Nanobody variants against a thioesterase domain-containing protein

Target, a thioesterase domain-containing protein: MQIRTHLSIQRKWVGQALEVETDHFARASLVTTDAMVVDERGLVHGGFSFGLADYAAMLAVNHPNVVLTSVRVNFVHPVKVGDILLALARVVEKKENKRKVQVEIRVADHAVLEGEFYCVILEKHVFDIVGSSEN

Starting nanobody, numbered sequentially along the chain: QVQLVESGGGLVQPGGSLRLSCAASGFTFNGYSFYWVRQPPGKGLEWVSGIYGLQDIPIYADSVEGRFTIIRDNDKKMVYLQMTSLKTEDTAVYYCAKGIFWFSSPELDYEGQGTQVTVSS

The predicted pose of the binder on its target:
């Protein structure tokens, strides 16, 4: 397993990679903590499920110049503090430099997030493209 | 060729124990995640437990947590499922698997032939 993207990401907030097969699939996990809750009942903010899902999707492509373009997600079950989120991401469509990645996050044996992540693999870092006014 | 071979199933009384084995070959064993799914009679596939990443993170379905233990042996290229306190509801064909398993559309990516576990008085 050799990770080629998101090398500076903070595992504490976004999750850790468990399994990566470049341009095919990835698995990642996130342990939810008190720092992530929205209330005293221990409900976890959906942004952390989304952050893990995005990370898993980018790992499934695993290219240094991958960028997210759009997303379609459903939050299908609440997450409470202490839950271990396990994300599975699979590249399901490839068209030139574009990728569609399907993601599912579960806690134990039930799903909490389902989604489709659309991304592109750029020829160089996005800041080098945007700064030069080229695609 | 990826090959997974399950063994260790059998007939056992409620409260009993069994240890399922999964022998893996045809790929580099280390660094892969492995999981057990089961198919109860007349029902669909049901994820039971997995052991994930180089970190060997074990995760269990709620219905088996505390009773089942997943174990990896990298030297022998084996994955085990140690089952205790078995219930009639645990009756199923058990498959060792790797790769993708969607909860929303349960299909096995790579699996063995399965091993039958029957829990009955």
């Amino acid at each position: 397993m050799q990770i080629r993207t998101h090398l500076s990401i903070q595992r504490k907030w976004v999750g850790q990679a468990l399994e990566v097969e470049t341009d095919h699939f990835a698995r990642a996990s996130l342990v939810t903590t008190d720092a992530m809750v929205v209330d005293e009942r221990g409900l976890v903010h959906g942004g952390f499920s989304f952050g893990l899902a995005d990370y898993a999707a980018m790992l499934a492509v695993n290219h240094p110049n991958v960028v997210l373009t759009s997303v379609r997600v459903n939050f299908v079950h609440p997450v409470k503090v202490g839950d271990i989120l396990l994300a599975l991401a699979r590249v399901v469509e490839k068209k030139e430099n574009k990728r569609k990645v399907q993601v599912e996050i579960r806690v134990a044996d039930h799903a909490v997030l389902e989604g489709e992540f659309y991304c592109v693999i750029l020829e160089k870092h996005v800041f080098d493209i945007v700064g030069s006014s080229e695609n | 060729q990826v090959q997974l071979v399950e063994s260790g199933g059998g007939l056992v009384q409620p409260g009993g124990s069994l240890r399922l084995s999964c022998a893996a070959s045809g790929f580099t064993f280390n660094g892969y995640s492995f999981y057990w799914v089961r198919q109860p009679p007349g029902k669909g596939l049901e994820w039971v437990s997995g052991i994930y990443g180089l970190q060997d993170i074990p995760i269990y379905a709620d219905s088996v947590e505390g009773r089942f233990t997943i174990i990896r042996d990298n030297d022998k290229k084996m994955v085990y499922l140690q089952m205790t306190s078995l219930k009639t509801e645990d009756t199923a064909v058990y498959y060792c698997a790797k790769g993708i398993f969607w909860f929303s559309s349960p299909e096995l990516d790579y699996e063995g032939q399965g091993t039958q576990v029957t829990v009955s008085s």

All structures and binding effects here were predicted by evaluating computer-modelled interfaces, and none was measured.

1. Isoleucine in place of Gly31, proline in place of Ser33 and asparagine in place of Ser104 were together predicted to impair binding severely compared with the starting nanobody, the first baseline. Ser33 had hydrogen-bonded to target Glu19, and Ser104 to target Glu104, each through both side chain and backbone. Proline has neither a hydroxyl nor a backbone NH to donate, making it a plausible culprit, but the candidate had no reliable bound model in which to check this.

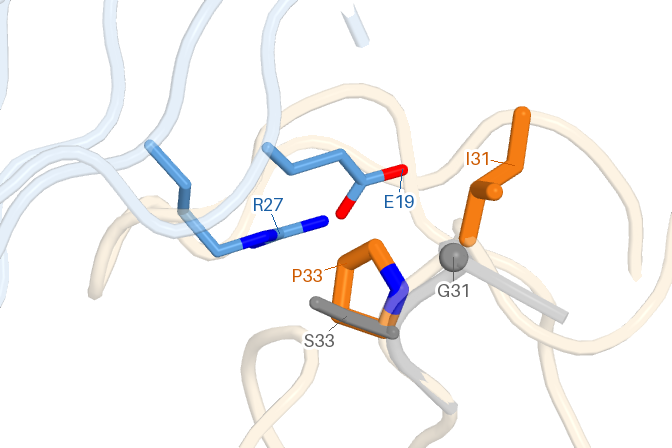
Isoleucine in place of Gly31 and proline in place of Ser33 are overlaid on the baseline pose, with old side chains gray, new ones orange, and target Glu19 and Arg27 blue. These views use one predicted model apiece and draw its polar contacts as dashes; a bond that most other predictions lack is treated as absent in the text.

2. On its own, tyrosine in place of Gly31 was expected to hurt badly. The glycine had only grazed target Glu19, and the candidate could not be placed with confidence. The site may lack room for a ring, or the loop may need glycine's backbone freedom.

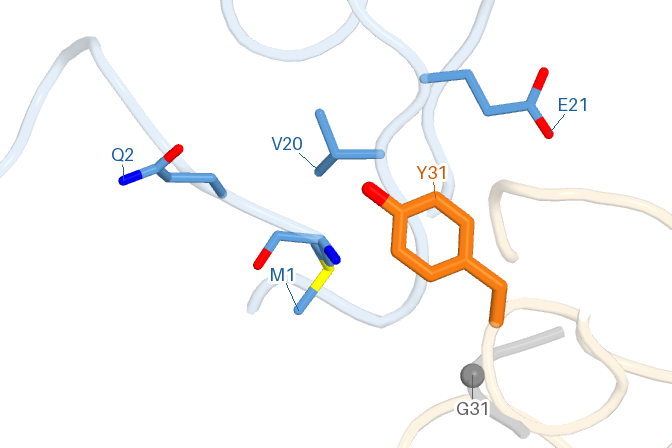
Tyrosine in place of Gly31 is overlaid on the baseline pose near target Met1, Gln2, Val20 and Glu21.

3. Combining glutamate in place of Tyr52, methionine in place of Phe101 and aspartate in place of Trp102 greatly impaired predicted binding. Phe101 had been peripheral, but Tyr52 had rested against target Arg27 and Leu86, and Trp102 against target Leu88, Arg90, Gln102 and Glu104. No convincing complex emerged, perhaps because small carboxylates substitute poorly for rings that cover leucines.

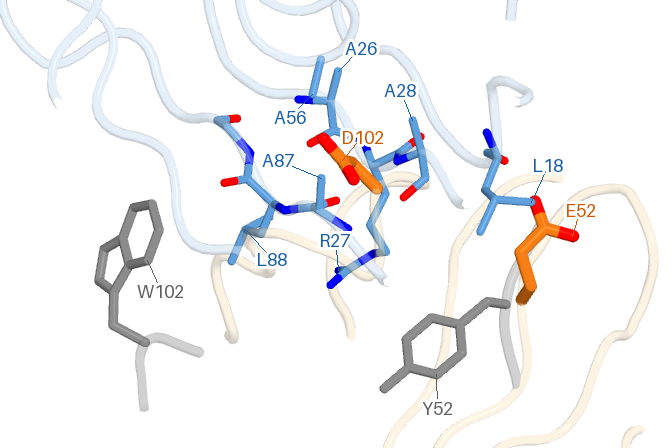
Aspartate in place of Trp102 and glutamate in place of Tyr52 are superimposed on the baseline pose beside target Leu18, Arg27 and Leu88.

4. A candidate with valine in place of Ile59, valine in place of Phe101 and tyrosine in place of Trp102 was predicted to bind far worse, and its position was uncertain. The replacements shrank three side chains around target Leu86 and Leu88. Reduced nonpolar coverage could explain the loss, though no single replacement can be blamed.

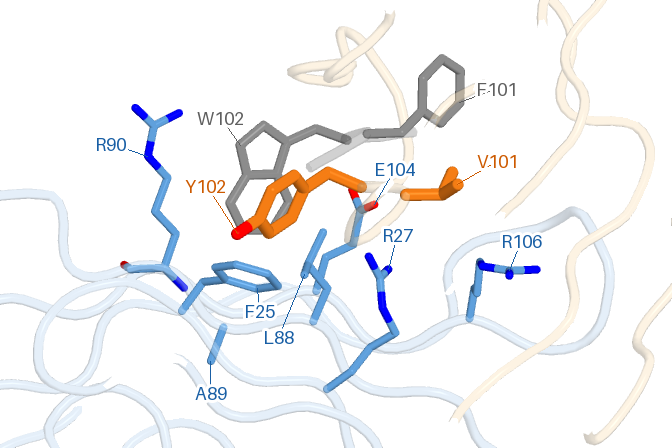
Tyrosine in place of Trp102 and valine in place of Phe101 are laid onto the baseline pose near target Leu88, Arg90 and Glu104.

5. Leucine in place of Ile57 was predicted to improve binding. Isoleucine had leaned on target Leu18, whereas leucine met target Ile84, and binder Asp62 gained a backbone hydrogen bond with target Asp109. Moving the side chain's branch point outward may have let the nanobody sit more comfortably. This candidate became the baseline.

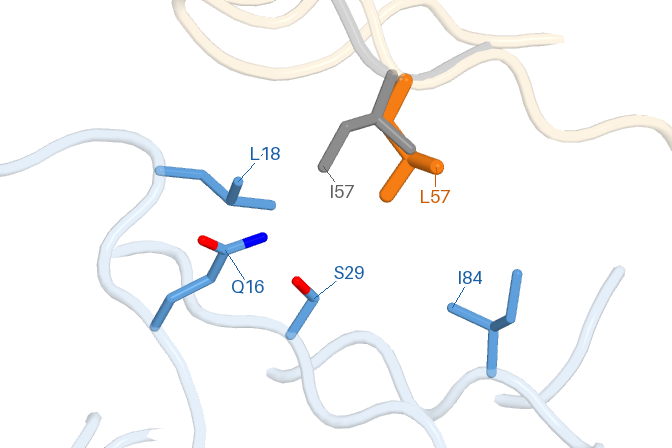
Leucine in place of Ile57 is shown with target Gln16, Leu18, Ser29 and Ile84.

6. Together, leucine in place of Tyr32, tyrosine in place of Gly53 and leucine in place of Ser104 were expected to hurt greatly. Tyr32 and Gly53 made only glancing contacts in this baseline, while the Ser104 hydroxyl bonded to target Glu104, which a leucine side chain cannot do. That loss or crowding at binder position 53 might explain why no dependable pose was found.

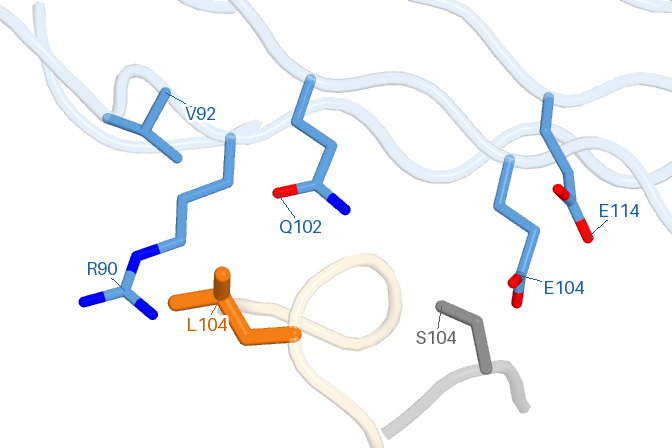
Leucine in place of Ser104 is overlaid on the baseline pose near target Arg90, Gln102 and Glu104.

7. Predicted binding fell sharply with aspartate in place of Tyr35, serine in place of Tyr52 and aspartate in place of Ser104. Two rings near target Arg27 were removed, and an acid replaced the hydroxyl that had bonded to target Glu104. Lost packing and charge repulsion were both plausible, but the modelled complex was too uncertain to show either.

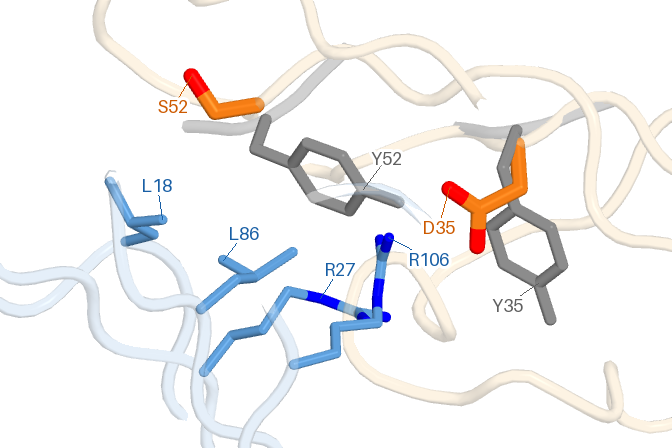
Serine in place of Tyr52 and aspartate in place of Tyr35 are laid onto the baseline pose beside target Arg27, Leu86 and Arg106.

8. Glutamate in place of Tyr52, now alone, was predicted to impair binding heavily. Tyrosine had covered target Arg27 and Leu86 while hydrogen-bonding to target Arg106. An acid might seem suited to two arginines, yet the candidate found no credible placement, suggesting that charge could not make up for the ring.

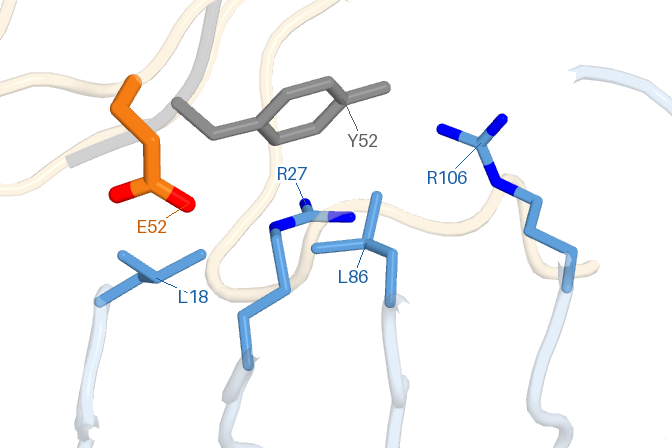
Glutamate in place of Tyr52 is superimposed on the baseline pose among target Leu18, Arg27, Leu86 and Arg106.

9. Tyrosine in place of Gly99 was expected to hurt severely. Gly99 had formed a backbone hydrogen bond with target Arg27. That close approach probably left little room for a large side chain, and the candidate gave no trustworthy complex.

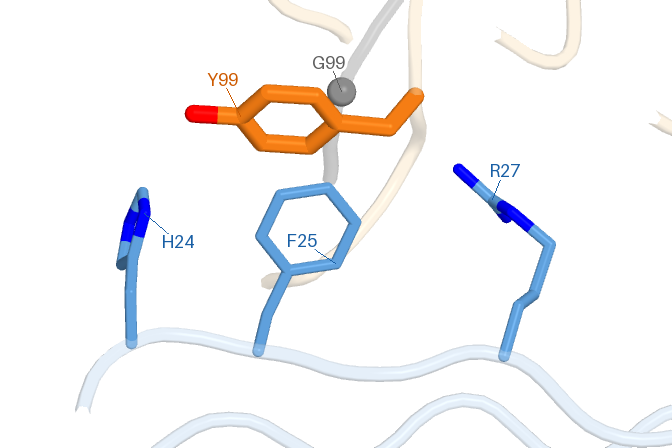
Tyrosine in place of Gly99 is overlaid on the baseline pose near target His24, Phe25 and Arg27.

10. Arginine in place of Lys98 strongly impaired predicted binding and left the pose unresolved. The lysine had no consistent contact with the target, so the contacts did not explain this result.

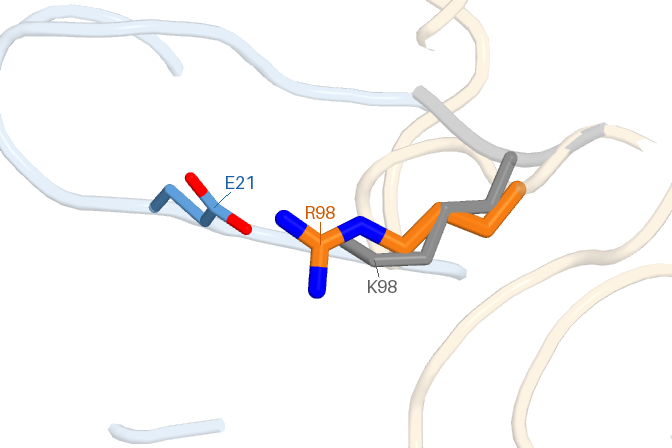
Arginine in place of Lys98 is laid onto the baseline pose with target Glu21.

11. With methionine in place of Tyr52, binding was expected to suffer greatly, and the placement was unreliable. Methionine is hydrophobic but lacks the flat ring that met target Arg27 and Leu86 and a hydroxyl for target Arg106. Nonpolar bulk alone was apparently insufficient.

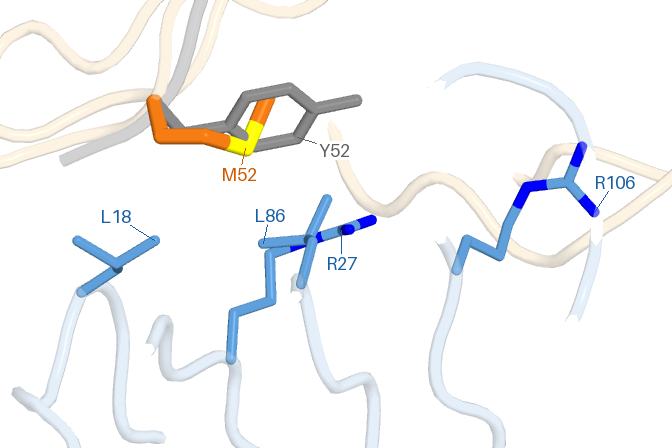
Methionine in place of Tyr52 appears with target Leu18, Arg27, Leu86 and Arg106.

12. Lysine in place of Tyr32, glutamate in place of Phe101 and proline in place of Phe103 were predicted to impair binding drastically. Phe103 had made a backbone hydrogen bond with target Glu104, which proline could disrupt, and the new glutamate would lie near that same acid. Without a dependable bound model, both explanations remained tentative.

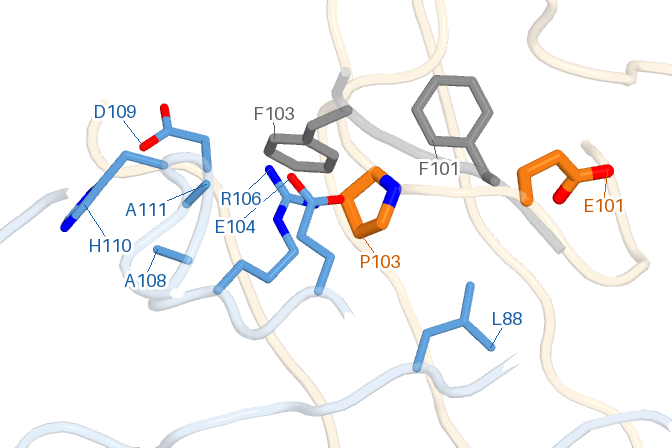
Proline in place of Phe103 and glutamate in place of Phe101 are shown with target Leu88, Glu104, Arg106 and His110.

13. Glutamine in place of Tyr35, arginine in place of Tyr52 and histidine in place of Gln55 were expected to hurt badly, and no clear binding mode appeared. Tyr35 and Gln55 had only brushed the target in this baseline. Losing Tyr52 was the likeliest cause, given its single replacements, especially with a positive charge introduced near target Arg27 and Arg106.

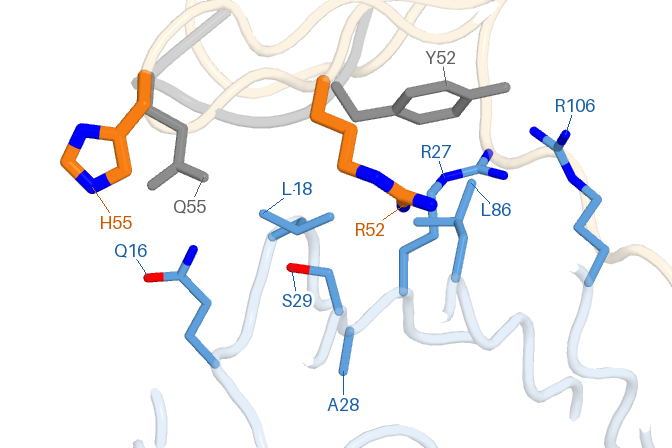
Arginine in place of Tyr52 and histidine in place of Gln55 are overlaid on the baseline pose near target Gln16, Leu18, Arg27 and Arg106.

14. Lysine in place of Gly53 was predicted to impair binding severely. Glycine had made only faint contact with target Leu18, and the candidate could not be positioned reliably. The cause may have been crowding or a change in loop shape.

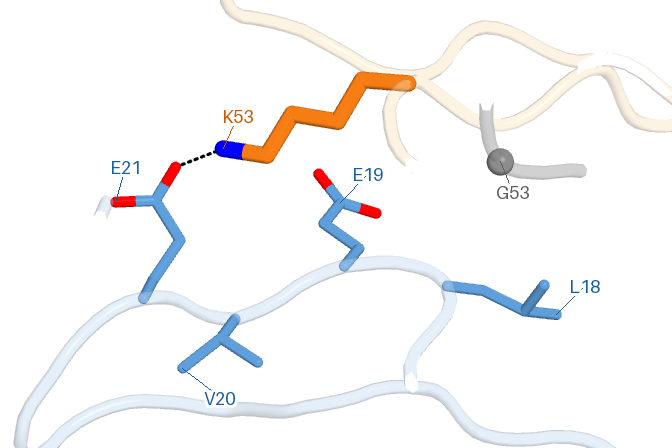
Lysine in place of Gly53 appears beside target Leu18, Glu19, Val20 and Glu21.

15. Phenylalanine in place of Trp102 was expected to help. The smaller ring kept contact with target Leu88, Arg90, Gln102 and Glu104 while giving up Ala89 and Val103. Next door, binder Phe103 gained packing against target Glu104 and Ala111, so the loop may have settled more closely. Phe102 joined Leu57 in the baseline.

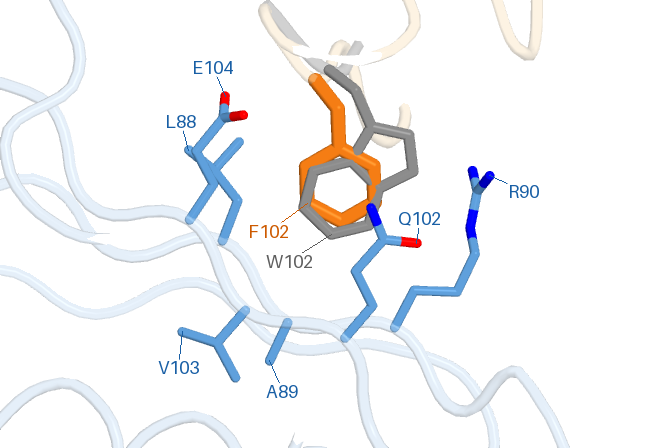
Phenylalanine in place of Trp102 is shown against target Leu88, Arg90, Gln102 and Glu104.

16. Lysine in place of Tyr32, leucine in place of Phe103 and aspartate in place of Ser105 were together predicted to improve binding greatly. Leu103 kept the backbone hydrogen bond with target Glu104 and the packing against target Glu104, Arg106, Asp109 and His110, losing only Ala111. Lys32, like the tyrosine, merely skimmed target Glu19 and Glu21, and Asp105 lost serine's faint contact with target Gln102. The contacts did not account for the gain, although longer-range attraction between lysine and the two glutamates may have contributed. All three replacements entered the baseline.

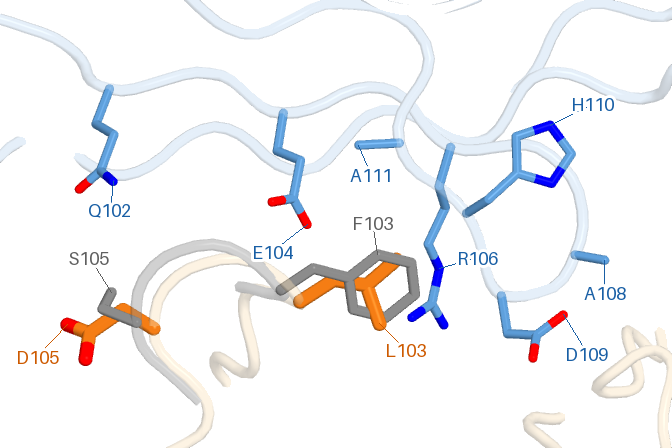
Leucine in place of Phe103 and aspartate in place of Ser105 appear with target Gln102, Glu104, Arg106, Asp109 and His110.

17. Tryptophan in place of Phe102 was predicted to impair binding. The larger ring added contact with target Val103, but binder Ile100 left target His24 and Phe25 for Leu88. As in candidate 15, the bigger ring seemed to come at the expense of a neighbour's fit, and the baseline kept phenylalanine.

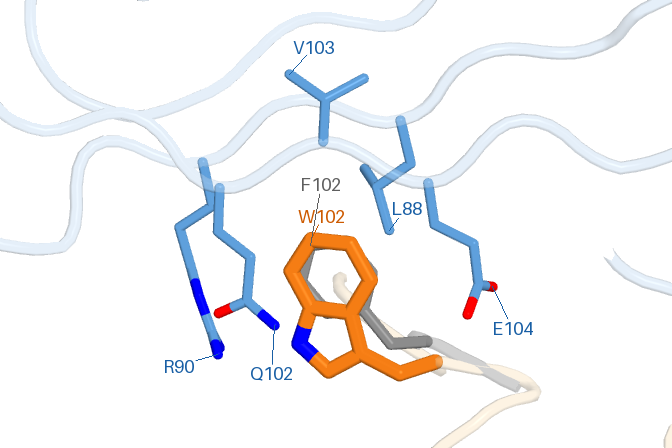
Tryptophan in place of Phe102 is shown with target Leu88, Arg90, Gln102, Val103 and Glu104.

The best design overall was candidate 16, carrying Lys32, Leu57, Phe102, Leu103 and Asp105. It had a confidently modelled interface and was predicted to bind far better than the starting nanobody.

Final sequence: QVQLVESGGGLVQPGGSLRLSCAASGFTFNGKSFYWVRQPPGKGLEWVSGIYGLQDLPIYADSVEGRFTIIRDNDKKMVYLQMTSLKTEDTAVYYCAKGIFFLSDPELDYEGQGTQVTVSS

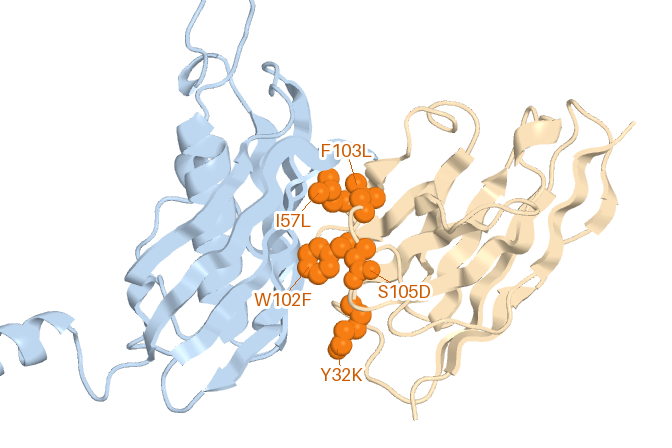
The whole final complex is shown with the target pale blue, the nanobody pale orange and the side chains that differ from the start as orange spheres.

Against this target, the predictions favored tyrosine at binder position 52, with packing against target Arg27 and Leu86 and a hydrogen bond to Arg106. The best design also kept small hydrogen-bonding residues: Ser33 at target Glu19, Ser104 at target Glu104 and Gly99 at target Arg27. The serines were only replaced in combinations, so their individual importance remained an inference.

The favored packing came from hydrophobic binder side chains. Trp47 and Leu103 lay against target Arg106 and Asp109, and Ile100 against target His24, Phe25 and Arg90. Shape appeared to matter more than bulk, with phenylalanine preferred to tryptophan at binder position 102 and leucine to isoleucine at 57. Lys32, Leu103 and Asp105 were supported only as a set.

The predictions argued against large side chains in place of binder Gly31, Gly53 or Gly99, arginine in place of Lys98, and glutamate or methionine in place of Tyr52. More tentatively, they disfavored proline where the binder's backbone hydrogen-bonded to the target, and acids directly facing target Glu104.